Reshaping a minibinder against a bacterial acylneuraminate cytidylyltransferase

The starting design was a helical minibinder of 92 residues, with its second and third helices lying against a bacterial acylneuraminate cytidylyltransferase. Every structure and binding outcome here was computed, and nothing was measured.

Target sequence: MDMTHKKCGVLGLIPARGGSKRLPRKNLLTLVGQPLISYTIQAGLQANCIDELMVSTDDHEIAQVALAWGARVPFMRPCELARDDTSTFEVVRHALDYYKEVEGKLFEYVALLQPTSPLRSGEDIDNAMVFLRKKNADSVISVSELDHSPLWCNTLPDDLSMRTFLREDVKYKRSQELETYYRLNGAIYLCRTVQLLKEQTFFLKDHVYAHVMAREKSIDIDTSLELKLCEILLAEQLSGDNAFEKHQ

Starting binder sequence: MEEAKRQLKRVLQRYRNLLERVPDAERQGRKVESLYEGVDYAPSKNVLRNLVNTLQARQPRIRELVEAAGSEELEREFEELREKTREYKEAN

Modelled complex:
Amino acid sequence: MDMTHKKCGVLGLIPARGGSKRLPRKNLLTLVGQPLISYTIQAGLQANCIDELMVSTDDHEIAQVALAWGARVPFMRPCELARDDTSTFEVVRHALDYYKEVEGKLFEYVALLQPTSPLRSGEDIDNAMVFLRKKNADSVISVSELDHSPLWCNTLPDDLSMRTFLREDVKYKRSQELETYYRLNGAIYLCRTVQLLKEQTFFLKDHVYAHVMAREKSIDIDTSLELKLCEILLAEQLSGDNAFEKHQ
Amino acid sequence: MEEAKRQLKRVLQRYRNLLERVPDAERQGRKVESLYEGVDYAPSKNVLRNLVNTLQARQPRIRELVEAAGSEELEREFEELREKTREYKEAN
Repeated sequence: MDMTHKKCGVLGLIPARGGSKRLPRKNLLTLVGQPLISYTIQAGLQANCIDELMVSTDDHEIAQVALAWGARVPFMRPCELARDDTSTFEVVRHALDYYKEVEGKLFEYVALLQPTSPLRSGEDIDNAMVFLRKKNADSVISVSELDHSPLWCNTLPDDLSMRTFLREDVKYKRSQELETYYRLNGAIYLCRTVQLLKEQTFFLKDHVYAHVMAREKSIDIDTSLELKLCEILLAEQLSGDNAFEKHQ
Repeated sequence: MEEAKRQLKRVLQRYRNLLERVPDAERQGRKVESLYEGVDYAPSKNVLRNLVNTLQARQPRIRELVEAAGSEELEREFEELREKTREYKEAN
């Protein structure tokens, strides 16, 4: 270990570029009185396992919001790393390079926290780290149980025929006879930095495990539908919190 | 607004000073530092209140670290800061 570098534990990284096609200015949209990104910032600041929380953004308005909500924005993301085809790994590597070269900081783990998962909490992040250590893992990635088997899914032909929609071995099964499937929920990607840099992905070949999250915490904001659903769920949580604080 | 920011920065600075004296509190110190820096960017008292809420959410963890240090002086100082935090929130 270089004596001029400070060893740090976990870097919480929130990737938030200004460009979003399906939901313009998505990270700044108001969700129950706060910008969308603020929920992920709050979760990262509340998580006990995170040593430093930063937002990587190319957008000055997103940067100011992130700073106001208590995250760091140590740099503006270069525009060449904010294109639609920019990989998640490139964004993470750029941040790690900055901390090493400019601040002299080395992080043992990276926790990638997407702002489109506003219902993922600091406790969810801490539980993922606890699970990582319990499994002696190098990576933990959050998933959610599917409500519908992928075996009940298919593409459709132009004529919308259902003739080949189900496999013959699936056609007559009841739903409880189908295996439980899980999907990536986008909420937490946690990885040991050395392995992340070596394999250039959070999906390591070995020592990678799933952290299962509840469906109601796993909503990924992509359209106004998910936004409305999150508004309902958050309003219930915030009303309960306010009622509890006023309880005598 | 400017007074509310100044008052919050004073509270946060006292937390930073306390945490420098608490063993194994470097993580909490960095988090409080980022809250401190966020004060100048807050566009409203509502955002300042959210910074205070975030600080208060850290208090149980900070208490654990202070108690583990075994110093009655640090415990007394932390409890004074908890009270100052509450007073700030009620006044603003």

On the binder's second helix, Arg27 and Arg30 formed salt bridges with the target's Asp51. Lys31 hydrogen-bonded to the target backbone at Leu45, Ala47 and Ile50, and Tyr41 rested on the target's Leu67 and Ala68. On the third helix, Val47, Asn50 and Leu51 gathered around the target's Trp69, Thr54 met its Leu45, and Arg58 hydrogen-bonded to its Gln46 and Asn48. Each trial made one or more swaps in the binder and was compared with the baseline, the best design up to that point.

When p.Asp24Gly was introduced, the predicted verdict was improvement. Neither residue at this loop position held a steady contact with the target, though the binder's Ala57 now settled against the target's Gln46. Glycine allows backbone angles that other residues disfavor, so it may have eased the loop between helices. The swap entered the baseline.

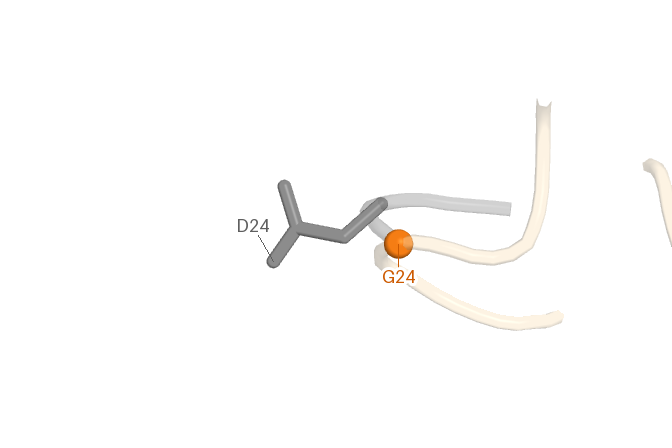
The p.Asp24Gly site, with no target residue near enough to draw; close-ups show old side chains in gray, new ones in orange and target residues in blue. Each close-up shows one of several predicted models, with close polar atoms joined by dashes; the description keeps to bonds found in a majority of the models.

Given p.Arg30Glu, the binder was predicted to bind worse. Glutamate turned an awkward like-charge approach to the target's Lys6 into a salt bridge, but gave up arginine's bonds to the target's Asp51 and sat near its Glu52. The binder's Arg27 and Lys31 also lost some contacts. An acid probably suited this acidic patch poorly, and Arg30 stayed.

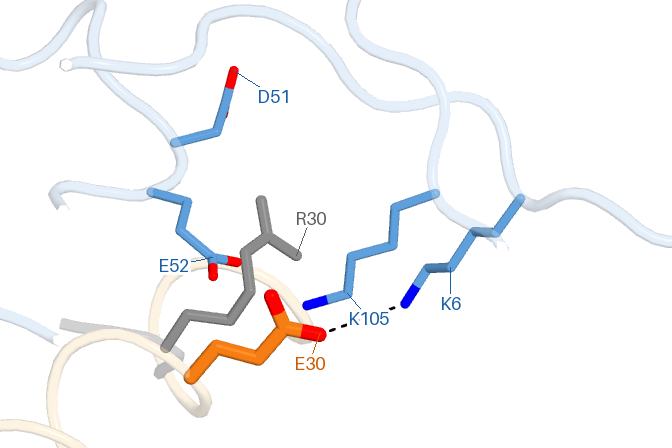
p.Arg30Glu with the target's Lys6, Asp51, Glu52 and Lys105.

Upon p.Leu51Lys, the modelled complex formed far less readily. Leucine had lain against the target's Trp69, whereas the lysine variant could not be placed on the target with confidence. Burying a charge beside an indole ring without a partner was the likely cost. Leucine was kept.

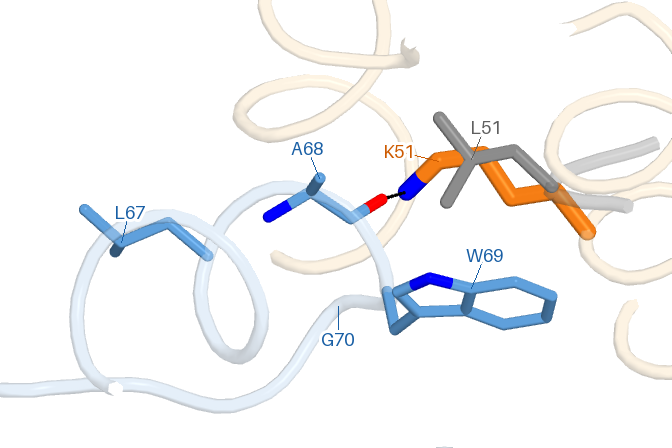
p.Leu51Lys with the target's Leu67, Ala68, Trp69 and Gly70.

Where p.Tyr41Met was made, predicted affinity fell sharply. Methionine still reached the target's Leu67 and Ala68 and even added Gln64, so the contacts alone did not explain the drop. A broad, rigid ring may cover this helix surface better than a flexible chain. Tyrosine remained.

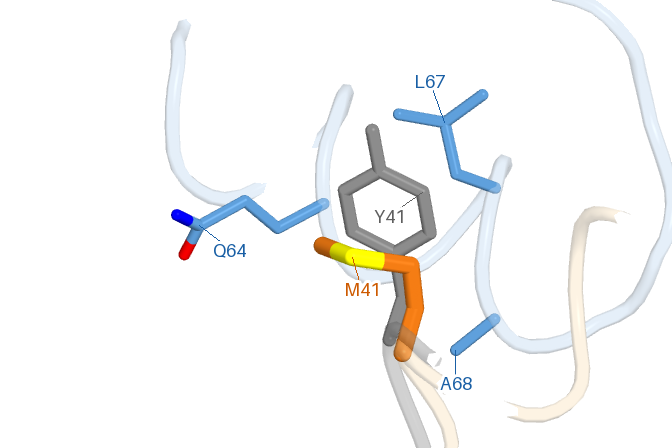
p.Tyr41Met with the target's Gln64, Leu67 and Ala68.

With p.Arg58Ile, the computed verdict was a large improvement. Arginine's hydrogen bonds to the target's Gln46 and Asn48 disappeared, and isoleucine only grazed its Leu45. Elsewhere, the binder's Asn46 gained a hydrogen bond to the backbone of the target's Gly33, and Asn50 gained one to its Gln42. Removing a long, charged side chain may have let the third helix seat better. This became the baseline.

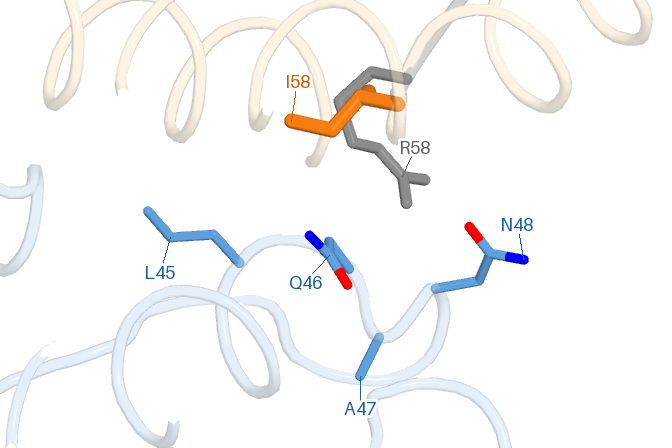
p.Arg58Ile with the target's Leu45, Gln46, Ala47 and Asn48.

Given p.Arg30Asn + p.Arg61Tyr + p.Leu65Val, the binder was expected to bind better. Asn30 kept the hydrogen bond to the backbone of the target's Asp51 without the salt bridge. Tyr61 lay on the target's Asn48, as arginine had, and added a hydrogen bond to its Gln46 backbone, while position 65 stayed out of contact. The binder's Glu26 now paired with the target's Lys6, and Ser34 bonded to its Gly70 backbone, although the Asn46 bond lapsed. No single swap could be credited, and all three were carried forward.

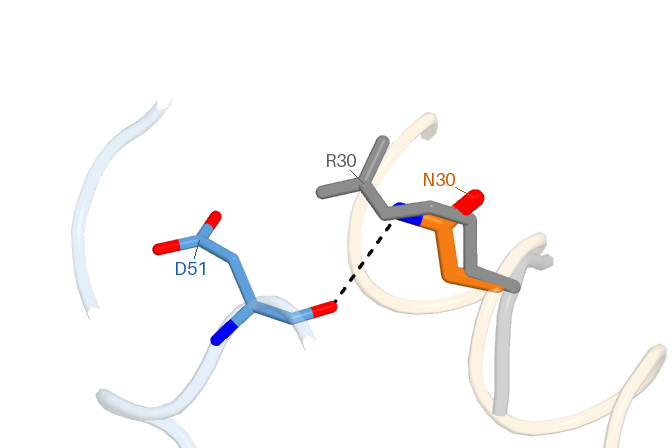
p.Arg30Asn with the target's Asp51.

Upon p.Arg63Gln, the complex was predicted to form about as readily. Neither side chain engaged the target steadily, so removing the charge apparently mattered little. The baseline stood.

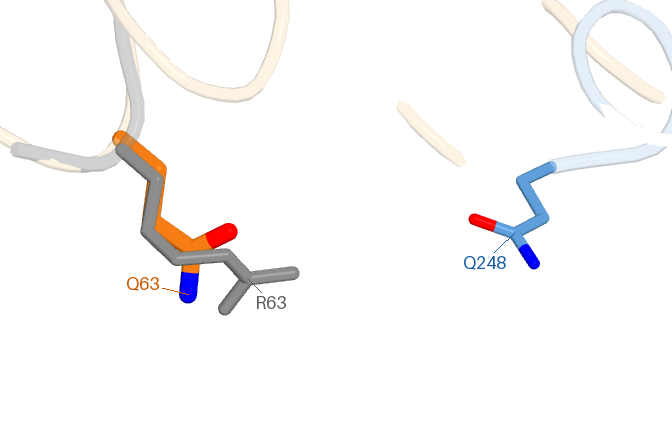
p.Arg63Gln with the target's Gln248.

Where p.Tyr41Leu + p.Gln56Asn + p.Ala57Ile were made, modelled affinity slipped. Leu41 held the target's Leu67 and Ala68 but missed Gln64, which tyrosine had by now reached. Position 56 made no steady contact, and Ile57 met the target's Gln46 as alanine had. The binder's Thr54 gained a hydrogen bond, but Asn30 and Ser34 lost theirs, and Val47 left the target's Ala68. Losing the ring was a plausible but unisolated cause, and the set was dropped.

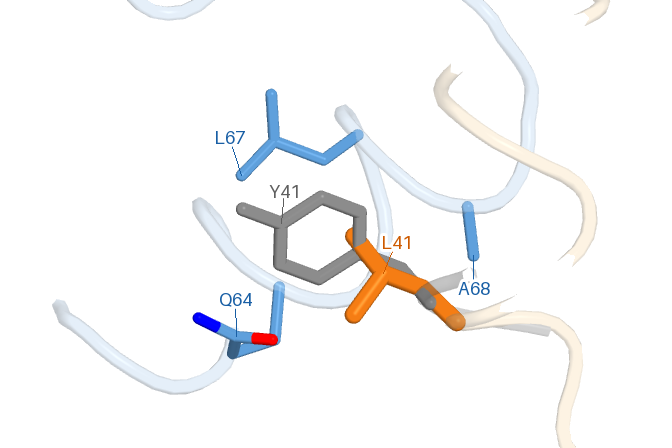
p.Tyr41Leu with the target's Gln64, Leu67 and Ala68.

When p.Glu26Arg was introduced, the predicted verdict was essentially no change. A salt bridge with the target's Lys6 gave way to packing against that same lysine, despite the like charges. The pair was evidently worth little, perhaps because water screens charges at an interface's edge. Glu26 stayed.

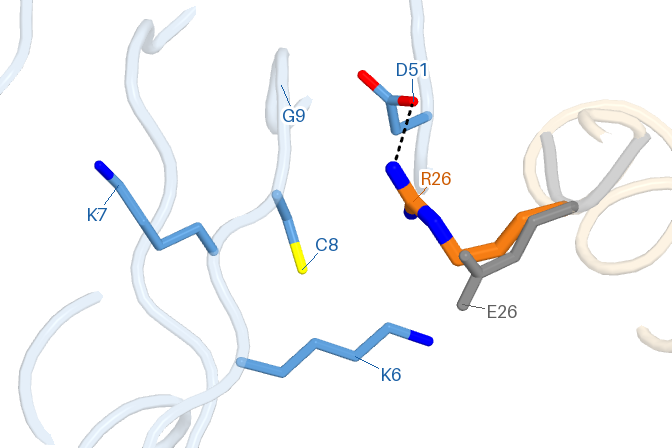
p.Glu26Arg with the target's Lys6, Lys7, Cys8, Gly9 and Asp51.

Given p.Asn50Gln, the binder was expected to bind much as before. The longer amide still hydrogen-bonded to the target's Gln42 and lay against its Trp69, apparently doing the same job. Asparagine was retained.

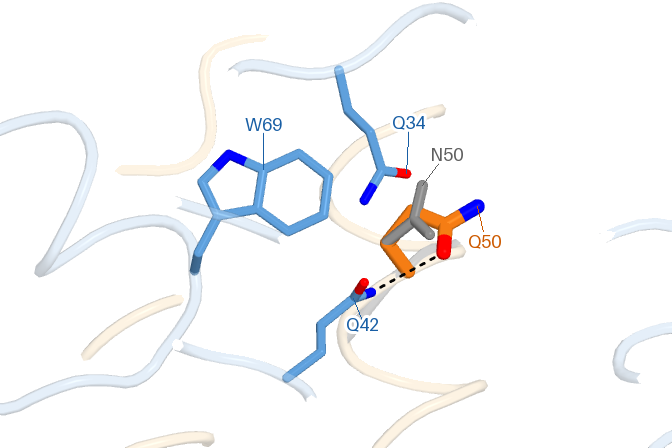
p.Asn50Gln with the target's Gln34, Gln42 and Trp69.

Upon p.Tyr61Ser, the modelled complex formed about as readily. Serine lost the bond to the target's Gln46 backbone and only brushed its Asn48, while the binder's Tyr41 drew away from the target's Gln64. These contacts therefore seemed dispensable, though with nothing gained, Tyr61 remained.

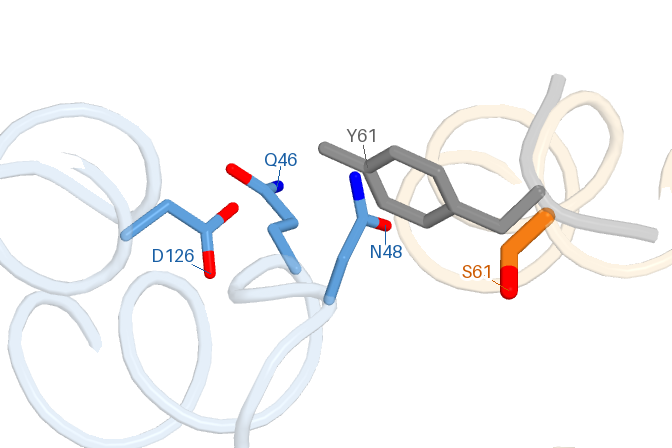
p.Tyr61Ser with the target's Gln46, Asn48 and Asp126.

Where p.Arg27Lys was made, predicted affinity was roughly preserved. Lysine kept the hydrogen bond to the target's Asn48 backbone and the packing on its Ile50 and Asp51. The Cys49 contact and the salt bridge went, as did the hydrogen bond from the binder's Asn30. A long, basic side chain reaching this loop appeared sufficient. The baseline kept arginine.

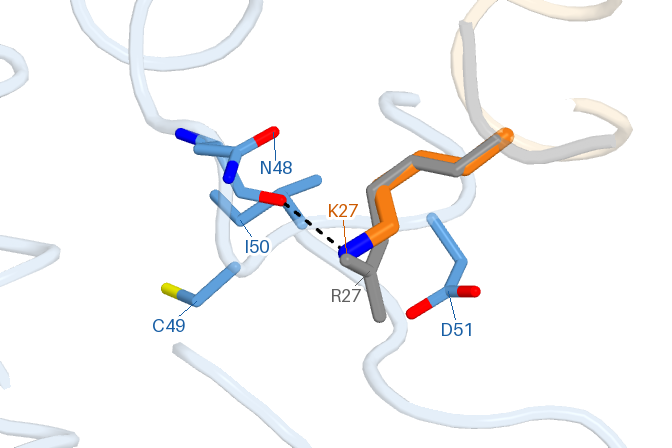
p.Arg27Lys with the target's Asn48, Cys49, Ile50 and Asp51.

With p.Gly38Ala + p.Tyr41Glu + p.Tyr61Phe, the computed verdict was impairment. Ala38 skimmed the target from Leu67 to Gly70, Glu41 put a charge on its nonpolar Leu67 and Ala68 and missed Gln64, and Phe61 lost the bond to its Gln46. The binder's Gln28 gained a hydrogen bond to the target's Asn48, but Asn30 and Ser34 lost theirs. Since position 61 had tolerated serine, suspicion fell more on the other swaps. None was kept.

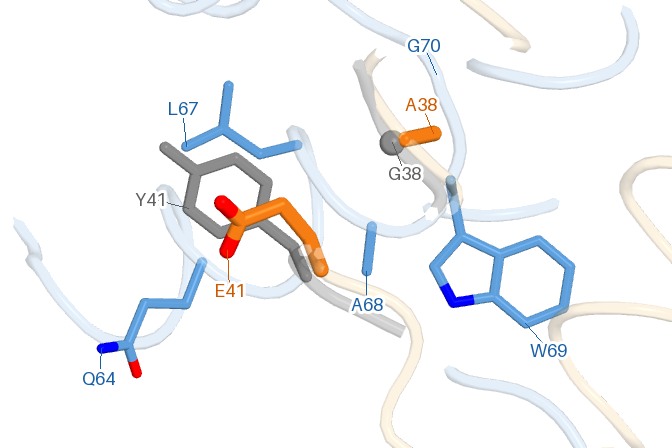
p.Tyr41Glu and p.Gly38Ala with the target's Gln64, Leu67, Ala68, Trp69 and Gly70.

Given p.Arg63Thr, the binder was predicted to bind about the same. Like arginine and glutamine, threonine found no steady partner on the target, and the baseline was unchanged.

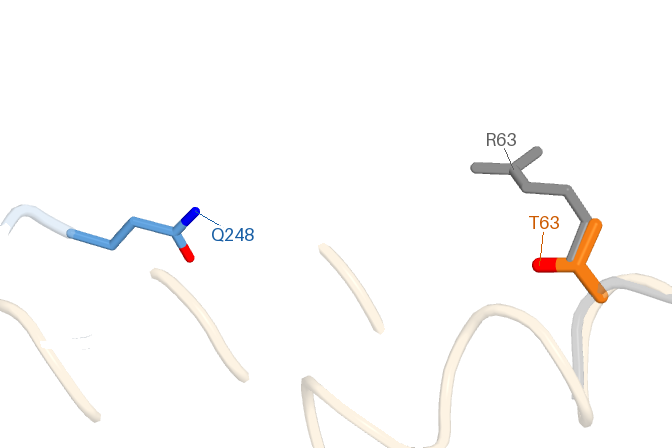
p.Arg63Thr with the target's Gln248.

Upon p.Val47Leu, the modelled complex formed far less readily. Leucine touched the target's Ala68 and Trp69 just as valine had, but the binder's Asn50 lost its hydrogen bond to the target's Gln42. The longer side chain may have wedged the helix out of a snug fit. Valine stayed.

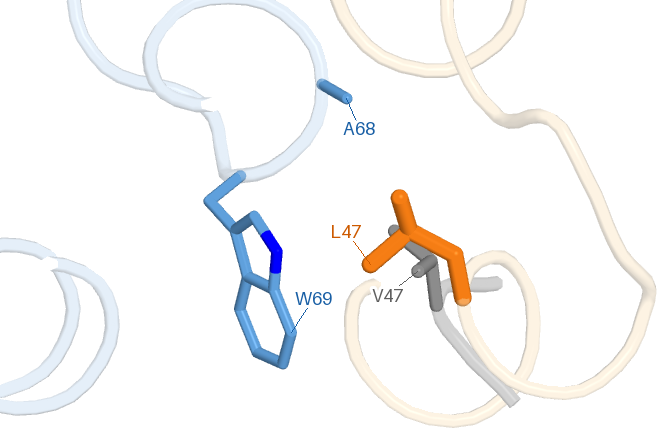
p.Val47Leu with the target's Ala68 and Trp69.

Where p.Asn30Arg + p.Leu35Met + p.Ala68Glu were made, expected affinity held about level. Arg30 traded the backbone hydrogen bond for a glancing approach to the target's Asp51 and Glu52. Met35, like leucine, lightly touched the target's Leu45 and Gly70, and the binder's position 68 stayed clear. The salt bridge from the binder's Glu26 vanished, again at no evident cost. These swaps were not adopted.

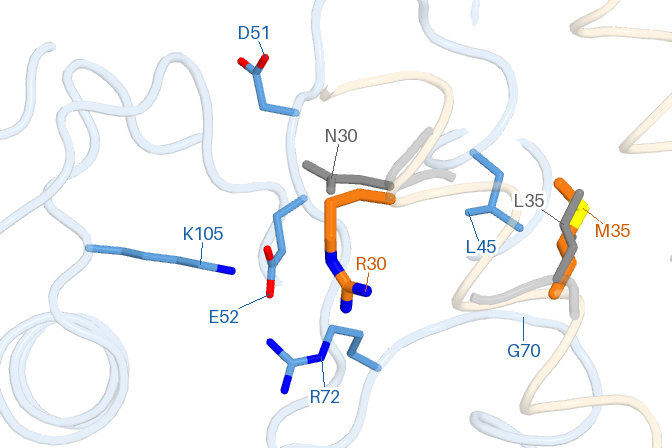
p.Asn30Arg and p.Leu35Met with the target's Leu45, Asp51, Glu52, Gly70, Arg72 and Lys105.

When p.Ser34Val was introduced, the predicted verdict was severe impairment. Serine had hydrogen-bonded to the target's Gly70 backbone, and the valine variant had no reliable binding position. Valine lacks the hydroxyl and is bulkier, so it may have both crowded that backbone and left it unpaired. Serine was kept.

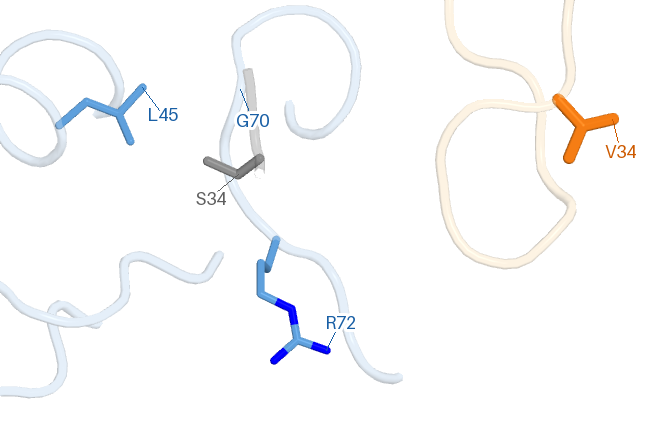
p.Ser34Val, laid onto the baseline's pose, with the target's Leu45, Gly70 and Arg72.

Given p.Thr54Asn + p.Arg63Asn + p.Arg82Lys, the binder was expected to bind worse. Asn54 still met the target's Leu45, and positions 63 and 82 made no steady contact. The binder's Arg27 left the target's Cys49, and Ser34 lost its bond to the target's Gly70. A more polar amide may suit a leucine surface less than threonine does, but that swap was not tested alone. The baseline stood.

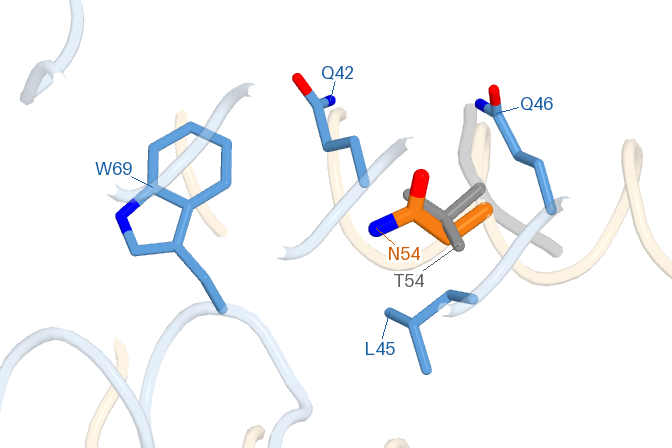
p.Thr54Asn with the target's Gln42, Leu45, Gln46 and Trp69.

The best design overall carried p.Asp24Gly + p.Arg30Asn + p.Arg58Ile + p.Arg61Tyr + p.Leu65Val. It was predicted to bind far better than the start, with a confidently modelled interface.

Final binder sequence: MEEAKRQLKRVLQRYRNLLERVPGAERQGNKVESLYEGVDYAPSKNVLRNLVNTLQAIQPYIREVVEAAGSEELEREFEELREKTREYKEAN

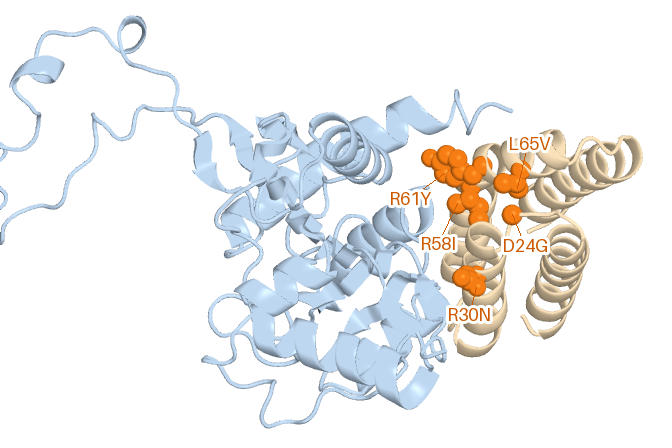
The final complex, with the target in pale blue, the binder in pale orange and side chains that differ from the start as orange spheres.

The predictions favored a closely fitted, uncharged core over the target's Leu67 to Gly70: on the binder, an aromatic Tyr41, a compact Val47, a nonpolar Leu51 and a small, hydrogen-bonding Ser34. Around it, they supported either amide at binder position 50 for the target's Gln42, Thr54 on its Leu45, and a long basic residue at 27 along its Asn48 to Asp51 loop. The binder's Lys31 also bonded to the target backbone but was never varied. Isoleucine was strongly preferred to arginine at binder position 58, and glycine to aspartate at 24, while 26, 61 and 63 were forgiving. The models argued against an acid at 30, a charge at 51, extra bulk at 34 or 47, and giving up the ring at 41.